# Variants of a helical minibinder against a PD-(D/E)XK endonuclease-like domain

The binder covered a broad surface of its target, a PD-(D/E)XK endonuclease-like domain-containing protein. The site consisted mostly of helices bearing aromatic, aliphatic and charged side chains, together with two arginine-bearing strands joined by a short loop. All structures and binding outcomes described here were computed, not measured.

Target sequence: MARKEFNWVDIDKNKLPKTKGKRIDGFRFYDVDGKHYPSITTVLGVQKKEGLEKWRKAVGEEAANWEMARAARRGKSTHTLVEQYLANESPNIRDVLPLGLFRLMLPYLDQVDNIHLSEAIMYSHKYTIAGQVDCVAEYNGKLSVIDFKTANKERQESWIENYYIQTCAYALMYEEIYGKPIEQLVILMAGEDGTMRSFIKDKAEFVPKLQKSIEYFYKYYQELNKDKIKQDN

The binder had 72 residues in three helices and began as: KLFPDDLILKNDDELDAFFEKGEDALIEKYQNGGTLEELHDIYDQMSKTLKKTKDKKIARRVYVFMYEQQTR

Here is the predicted structure of the unmutated complex.
Amino acid sequence: MARKEFNWVDIDKNKLPKTKGKRIDGFRFYDVDGKHYPSITTVLGVQKKEGLEKWRKAVGEEAANWEMARAARRGKSTHTLVEQYLANESPNIRDVLPLGLFRLMLPYLDQVDNIHLSEAIMYSHKYTIAGQVDCVAEYNGKLSVIDFKTANKERQESWIENYYIQTCAYALMYEEIYGKPIEQLVILMAGEDGTMRSFIKDKAEFVPKLQKSIEYFYKYYQELNKDKIKQDN
Amino acid sequence: KLFPDDLILKNDDELDAFFEKGEDALIEKYQNGGTLEELHDIYDQMSKTLKKTKDKKIARRVYVFMYEQQTR
């Protein structure tokens, strides 16, 4: 297999926050210029209580905790292989499952180039959110937010809407910080059943749903902590 | 054990410290090649401690944490 060597674009990383975030009121926040912005995954997660609760009751707490651990390890290990490959480094993870998922991704990863950011924390003052993006790079020659996912089996496009909303948030953060729009959202998903799909959407399609999710979060958060609300800084 | 069997979270500061400690332990295992059993043990300890906490308002925070772990 020919090893691709990726080009990296030199951008001003001093514009990015240098914190990994912290938990406040049980939610993940990032410190941005003395303000605390919720992570986009926290924002999206407040809507998932009922679905996750139902699933855990159906399978049982023990089985659910095993599946959570298995999915987390699978995802992190595969992510590390992808990150190392894009960084022009040799992979150091030898577990069969993550390596298999990484190999499924390789033809799609080879369409990435001119990488701006990898595993970078961004923010938006406009939307008062933050988060860590997997990758900002050209995909098939078009500047994109690129997200890497693993799953037990193939996911249909209608089920990954939150991933599009998440990547839309990163596109808006990048544009605010660097003054350059990102219009393309890319999700690369490898399944344990051997499936591999790319999901590509225009950022503009998801801006209204992102705004709605952010509004929902802040209404919930303010109501949850109305006796504890301090100044926003 | 990461958390004592008799741990009861009494206020928001203890809850925040609990999630930070649990998340830091998970990150350490991800980064240092932790086994599936070690990761499961952390989730199991967190789940048991949170079930003993009587604050009904923590439920959504717990599921947000779970969602965040699954979408990394």

Each trial compared one binder mutation with the parent sequence, meaning the best design up to that point.

## Trial 1: K to H at position 51

Changing K to H at position 51 left computed binding about level. The lysine, in helix 2, had only grazed target E61, whereas histidine lay against it and formed a hydrogen bond. The added bond brought no evident benefit, and K51 stayed.

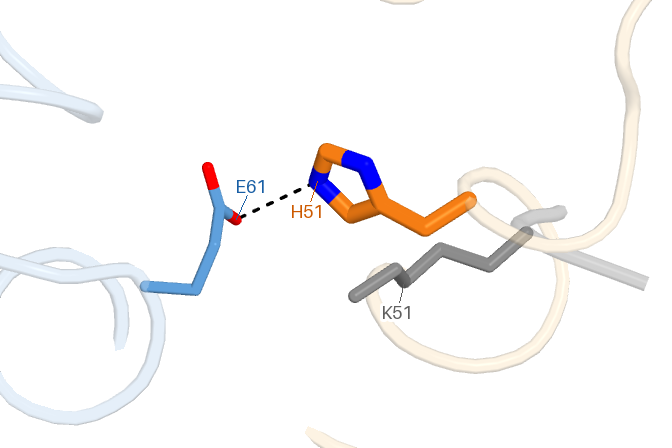
K to H at position 51 beside target E61, with the old side chain gray, the new one orange and the target residue blue. Each close-up shows one of several predicted models, with close polar atoms joined by dashes; the text follows the consensus of the predictions, so the two can differ.

## Trial 2: E to R at position 68

E to R at position 68 gave a poorer predicted binder and was not kept. The glutamate in helix 3 had formed a salt bridge with target R23, touched T41 and hydrogen-bonded to T42. The variant could not be placed reliably on the target. A long, positive side chain probably fitted badly between those threonines and the target's arginine.

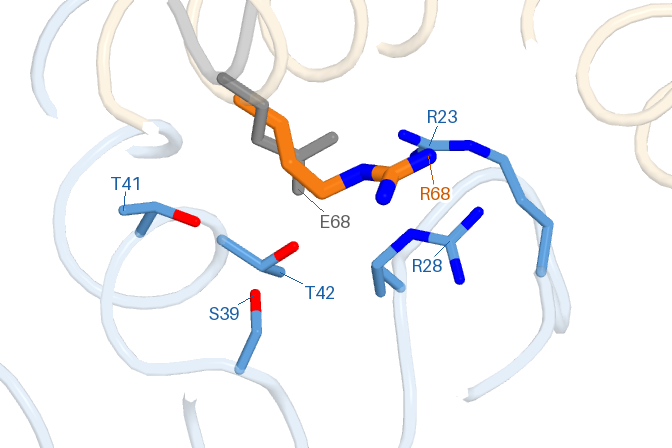
E to R at position 68, overlaid on the parent's pose, with target R23, R28, T41 and T42.

## Trial 3: F to Y at position 65

With F to Y at position 65, the design performed much as before in silico. Both rings reached from helix 3 to target R23, so the hydroxyl seemed to add little. Small contact gains and losses elsewhere made no net difference, and F65 remained.

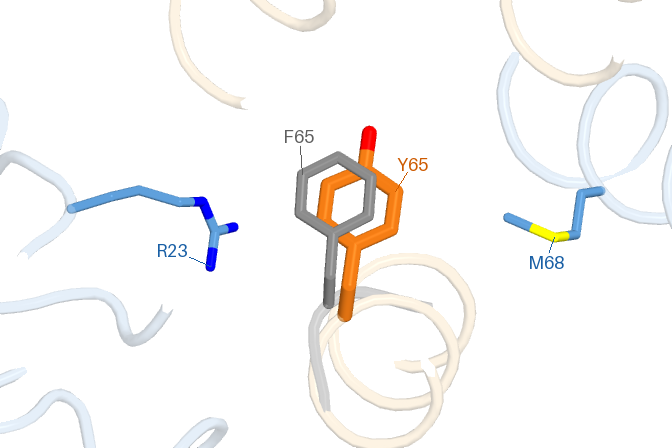
F to Y at position 65, with target R23 and M68.

## Trial 4: V to D at position 64

Computed binding went down with V to D at position 64. Valine, in helix 3, had nestled among target F27, T42, G45 and V46, and aspartate yielded no trustworthy model of the complex. Burying a charge in this largely nonpolar patch was probably costly. The parent sequence kept V64.

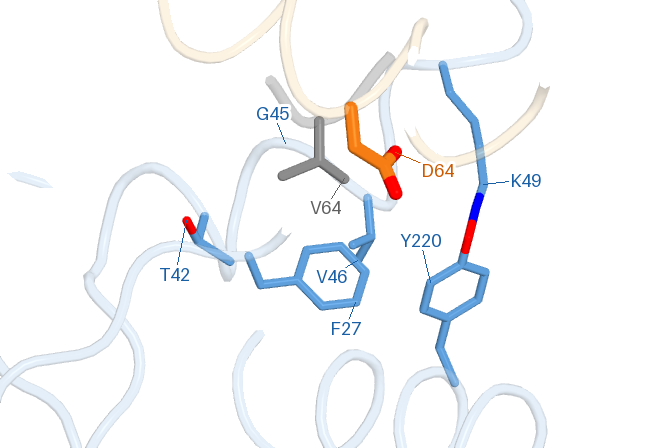
V to D at position 64, with target F27, T42, G45 and V46.

## Trial 5: Q to L at position 70

The variant with Q to L at position 70 outperformed the parent sequence in silico. Near the end of helix 3, glutamine had only brushed target L52, W55 and M68. Leucine settled against target W55, M68 and W159, while binder M66 gained contact with target L52 and W55. A hydrophobic side chain plausibly suited this tryptophan and methionine cluster better than a polar amide. L70 was carried forward.

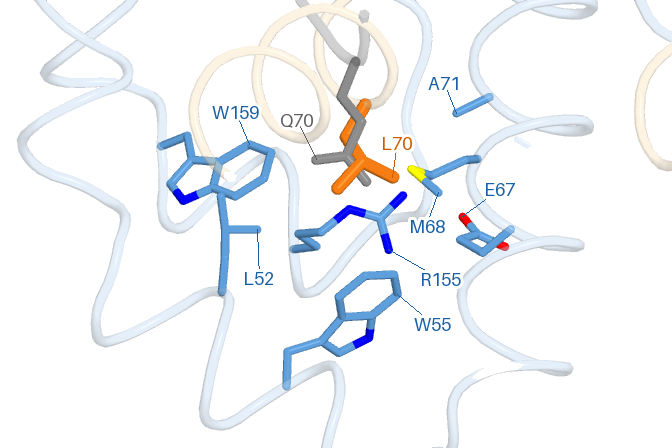
Q to L at position 70, with target L52, W55, M68 and W159.

## Trial 6: T to L at position 71

T to L at position 71 was expected to make a much weaker binder. Threonine, at the end of helix 3, had rested on target W159 and Y163, with a backbone hydrogen bond to K149. No dependable complex emerged with leucine, whose side chain branches farther from the backbone and may not have fitted the space. T71 was retained.

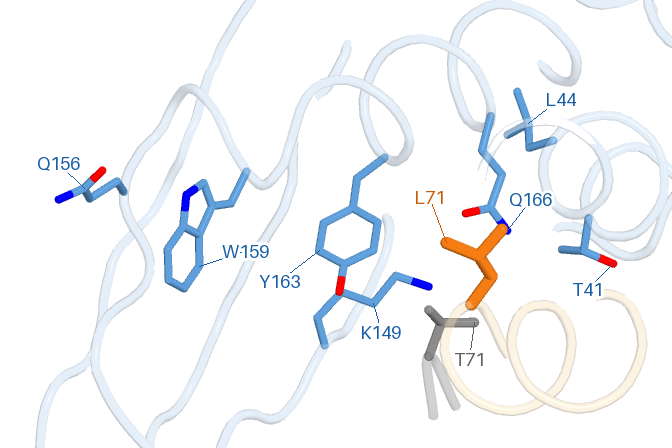
T to L at position 71, with target T41, K149, W159 and Y163.

## Trial 7: Y to N at position 43

After Y to N at position 43, computed binding fell sharply. The helix 2 tyrosine had lain across target M68, A69 and A72, and the variant's placement was uncertain. Short, polar asparagine presumably could not cover that nonpolar helix face as a ring did. The mutation was dropped.

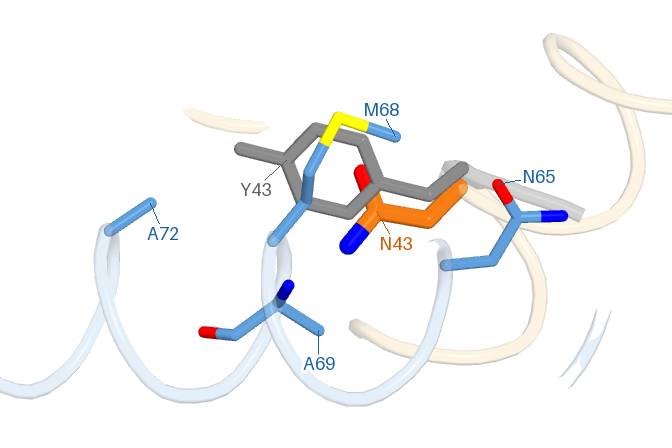
Y to N at position 43, overlaid on the parent's pose, with target N65, M68, A69 and A72.

## Trial 8: L to P at position 70

L to P at position 70 produced a far poorer predicted binder. Leucine had joined target W55, M68 and W159, while proline gave no credible binding arrangement. Proline has less reach and lacks a backbone amide hydrogen, so it may have both lost that packing and distorted helix 3. L70 stayed.

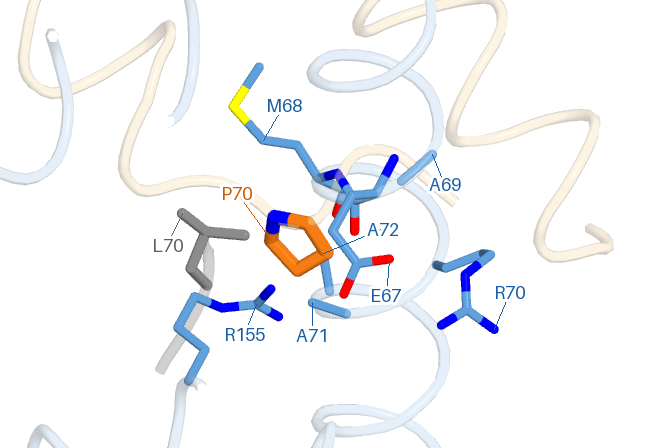
L to P at position 70, overlaid on the parent's pose, with target M68, A71 and R155.

## Trial 9: F to L at position 19

F to L at position 19 produced a far better predicted binder. In the parent sequence, this helix 1 phenylalanine had touched only target R23, whereas leucine met both R23 and G26. Binder L15 also reached target G26, binder L39 reached target A69, and binder R60 hydrogen-bonded to the backbone of target V46, though a few other contacts lapsed. The smaller side chain may have let the helix sit more snugly against the target's loop. L19 joined L70 in the parent sequence.

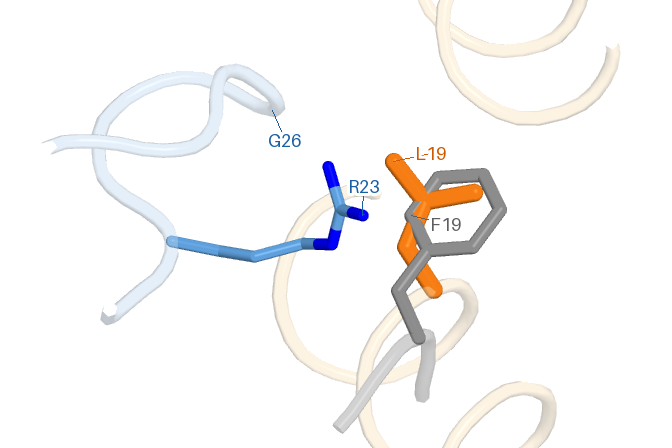
F to L at position 19, with target R23 and G26.

## Trial 10: E to F at position 68

The design with E to F at position 68 underperformed by a wide margin in silico and was set aside. Phenylalanine could supply neither glutamate's salt bridge to target R23 nor its hydrogen bond to T42, and the complex could not be modelled with confidence. As with arginine, bulk in this polar spot was a likely cause.

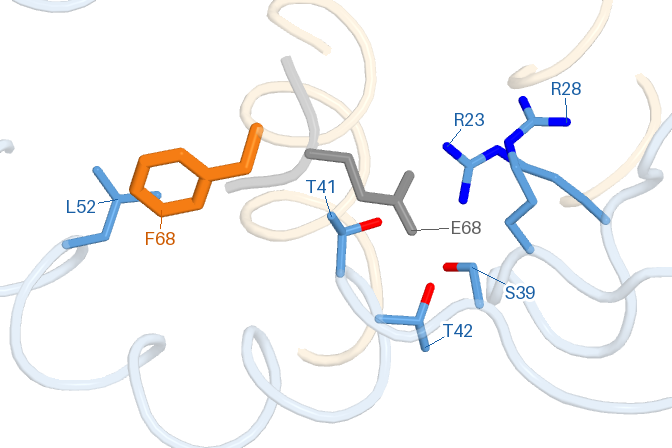
E to F at position 68, with target R23, R28, T41 and T42.

## Trial 11: T to I at position 71

Computed binding hardly moved with T to I at position 71. Isoleucine preserved the backbone hydrogen bond to target K149 and the contact with Y163, and touched T41 in place of W159. Threonine and isoleucine both branch at the beta carbon, unlike leucine, suggesting that shape mattered more here than the hydroxyl. The parent sequence kept T71.

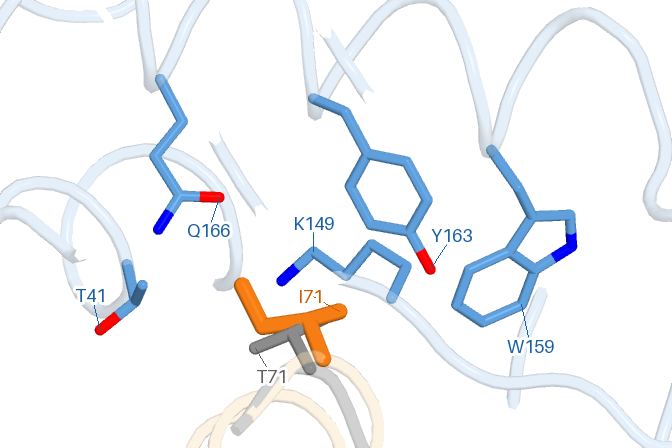
T to I at position 71, with target T41, K149, W159 and Y163.

## Trial 12: R to D at position 60

Computed binding went up with R to D at position 60. The helix 3 arginine had touched target K49 and Y220, hydrogen-bonded to the V46 backbone and paired with E50. Aspartate retained only the K49 contact and sat near the like-charged target E53, so the local contacts did not readily explain the gain. Removing a positive charge beside target K49 may have helped, as may new contacts from binder D16 and E20 to target R23 and from binder Y63 to target R56. D60 was carried forward.

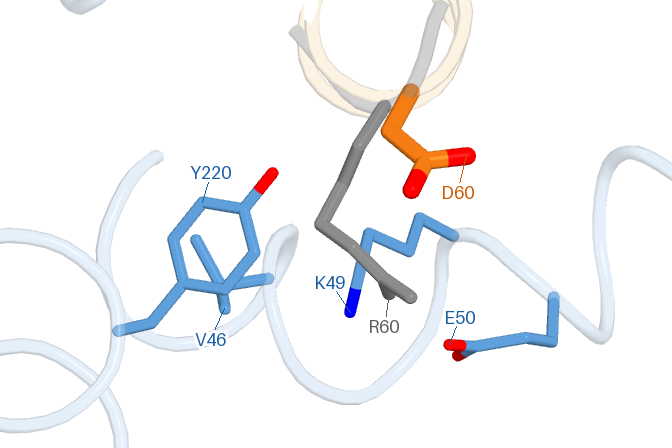
R to D at position 60, with target V46, K49, E50 and Y220.

## Trial 13: I to D at position 27

I to D at position 27 gave a comparable predicted binder and was not adopted. Isoleucine, in helix 1, had made no lasting contact with the target, and aspartate formed a salt bridge with target K76. Any benefit may have been offset as binder Y63 and Y67 lost contact with target L52, and Y67 also with target W159.

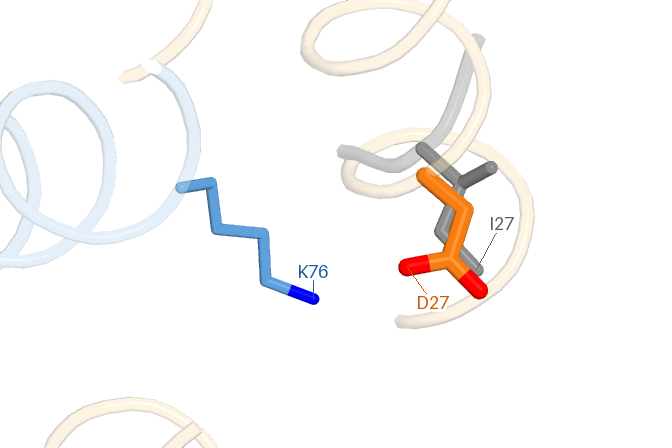
I to D at position 27, with target K76.

## Trial 14: Q to D at position 31

Q to D at position 31 roughly matched the parent sequence in silico. Aspartate paired with target K76 from a helix 1 position where glutamine had no steady partner, while binder D16 lost contact with target R23. A salt bridge to this lysine again seemed to be worth little, perhaps because water competes for such pairs. Q31 remained.

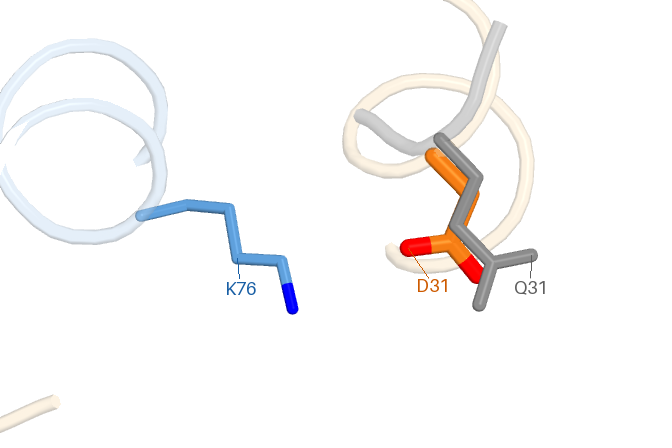
Q to D at position 31, with target K76.

## Trial 15: E to N at position 68

With E to N at position 68, the design was expected to bind about as well as before. Asparagine touched target T41 but gave up the bonds to R23 and T42. Meanwhile, binder E20 gained salt bridges to target R23 and R28, possibly compensating. Set beside arginine and phenylalanine, this suggested that modest size and polarity mattered more at position 68 than negative charge. E68 was kept.

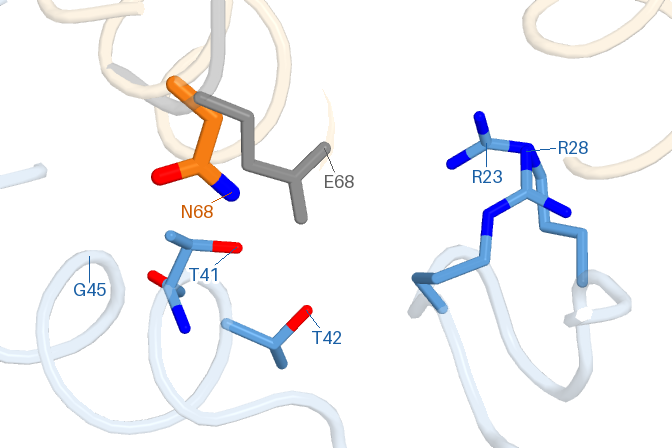
E to N at position 68, with target R23, R28, T41 and T42.

## Trial 16: Y to T at position 63

Y to T at position 63 sent computed binding steeply down. The helix 3 tyrosine had spanned target K49, L52, E53 and R56, but threonine reached only K49 and L52. Binder V64, Y67 and E68 also lost contacts, and gains that included a salt bridge from binder D60 to target K49 did not make up the difference. The broad ring probably helped seat helix 3, and it was retained.

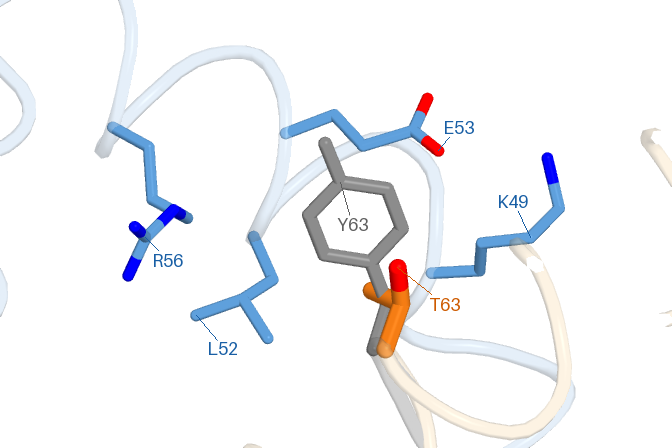
Y to T at position 63, with target K49, L52, E53 and R56.

## Trial 17: R to W at position 72

R to W at position 72 left computed binding essentially unchanged. The C-terminal arginine had only skimmed the target around H79 and K149, while tryptophan lay against target K76 and H79. Packing from a potentially mobile chain end may have counted for little, and R72 stayed.

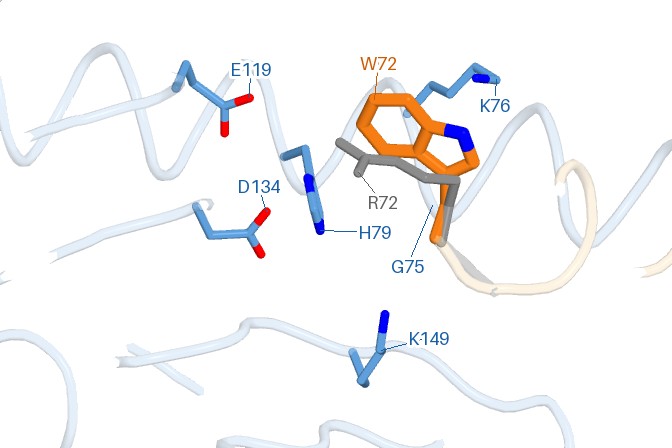
R to W at position 72, with target G75, K76, H79, E119 and K149.

## The combined mutations: F to L at position 19, R to D at position 60 and Q to L at position 70

The top-ranked design came from trial 12 and carried L19, D60 and L70. It was a far better predicted binder than the starting design, and its interface was modelled with confidence.

Final sequence: KLFPDDLILKNDDELDAFLEKGEDALIEKYQNGGTLEELHDIYDQMSKTLKKTKDKKIADRVYVFMYEQLTR

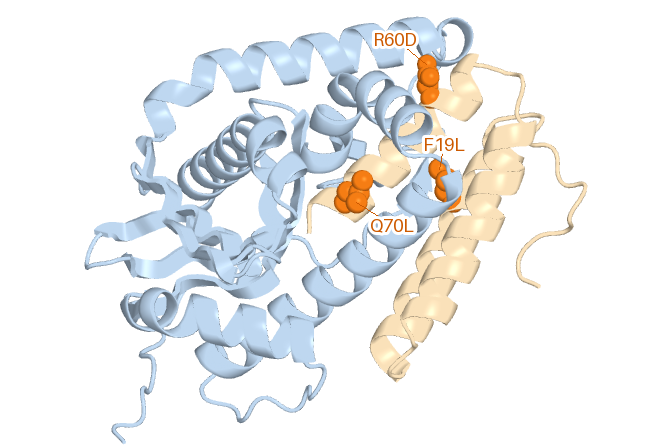
The final complex, with the target pale blue, the binder pale orange and the side chains that differ from the start as orange spheres.

## What the predictions favored against this target

Binder helix 3 carried much of the interface. The predictions favored a broad aromatic side chain at position 63 along target K49 to R56, a compact nonpolar one at 64 against target F27 and V46, and leucine at 70 among target W55, M68 and W159. Position 68 accepted a modest polar residue, glutamate or asparagine, and position 71 a beta-branched one, threonine or isoleucine. At position 60, beside target K49, aspartate ranked above arginine.

On the other helices, the predictions preferred leucine to phenylalanine at position 19, against target R23 and G26, and favored keeping tyrosine at 43 over target M68 and A69.

They disfavored a negative charge at 64, arginine or phenylalanine at 68, proline at 70, leucine at 71, and small polar replacements for the tyrosines at 43 and 63. Extra contacts with target E61, K76 or H79 brought no clear return. Overall, computed binding appeared to depend more on well-fitting side chains in the main contact patches than on added hydrogen bonds or salt bridges.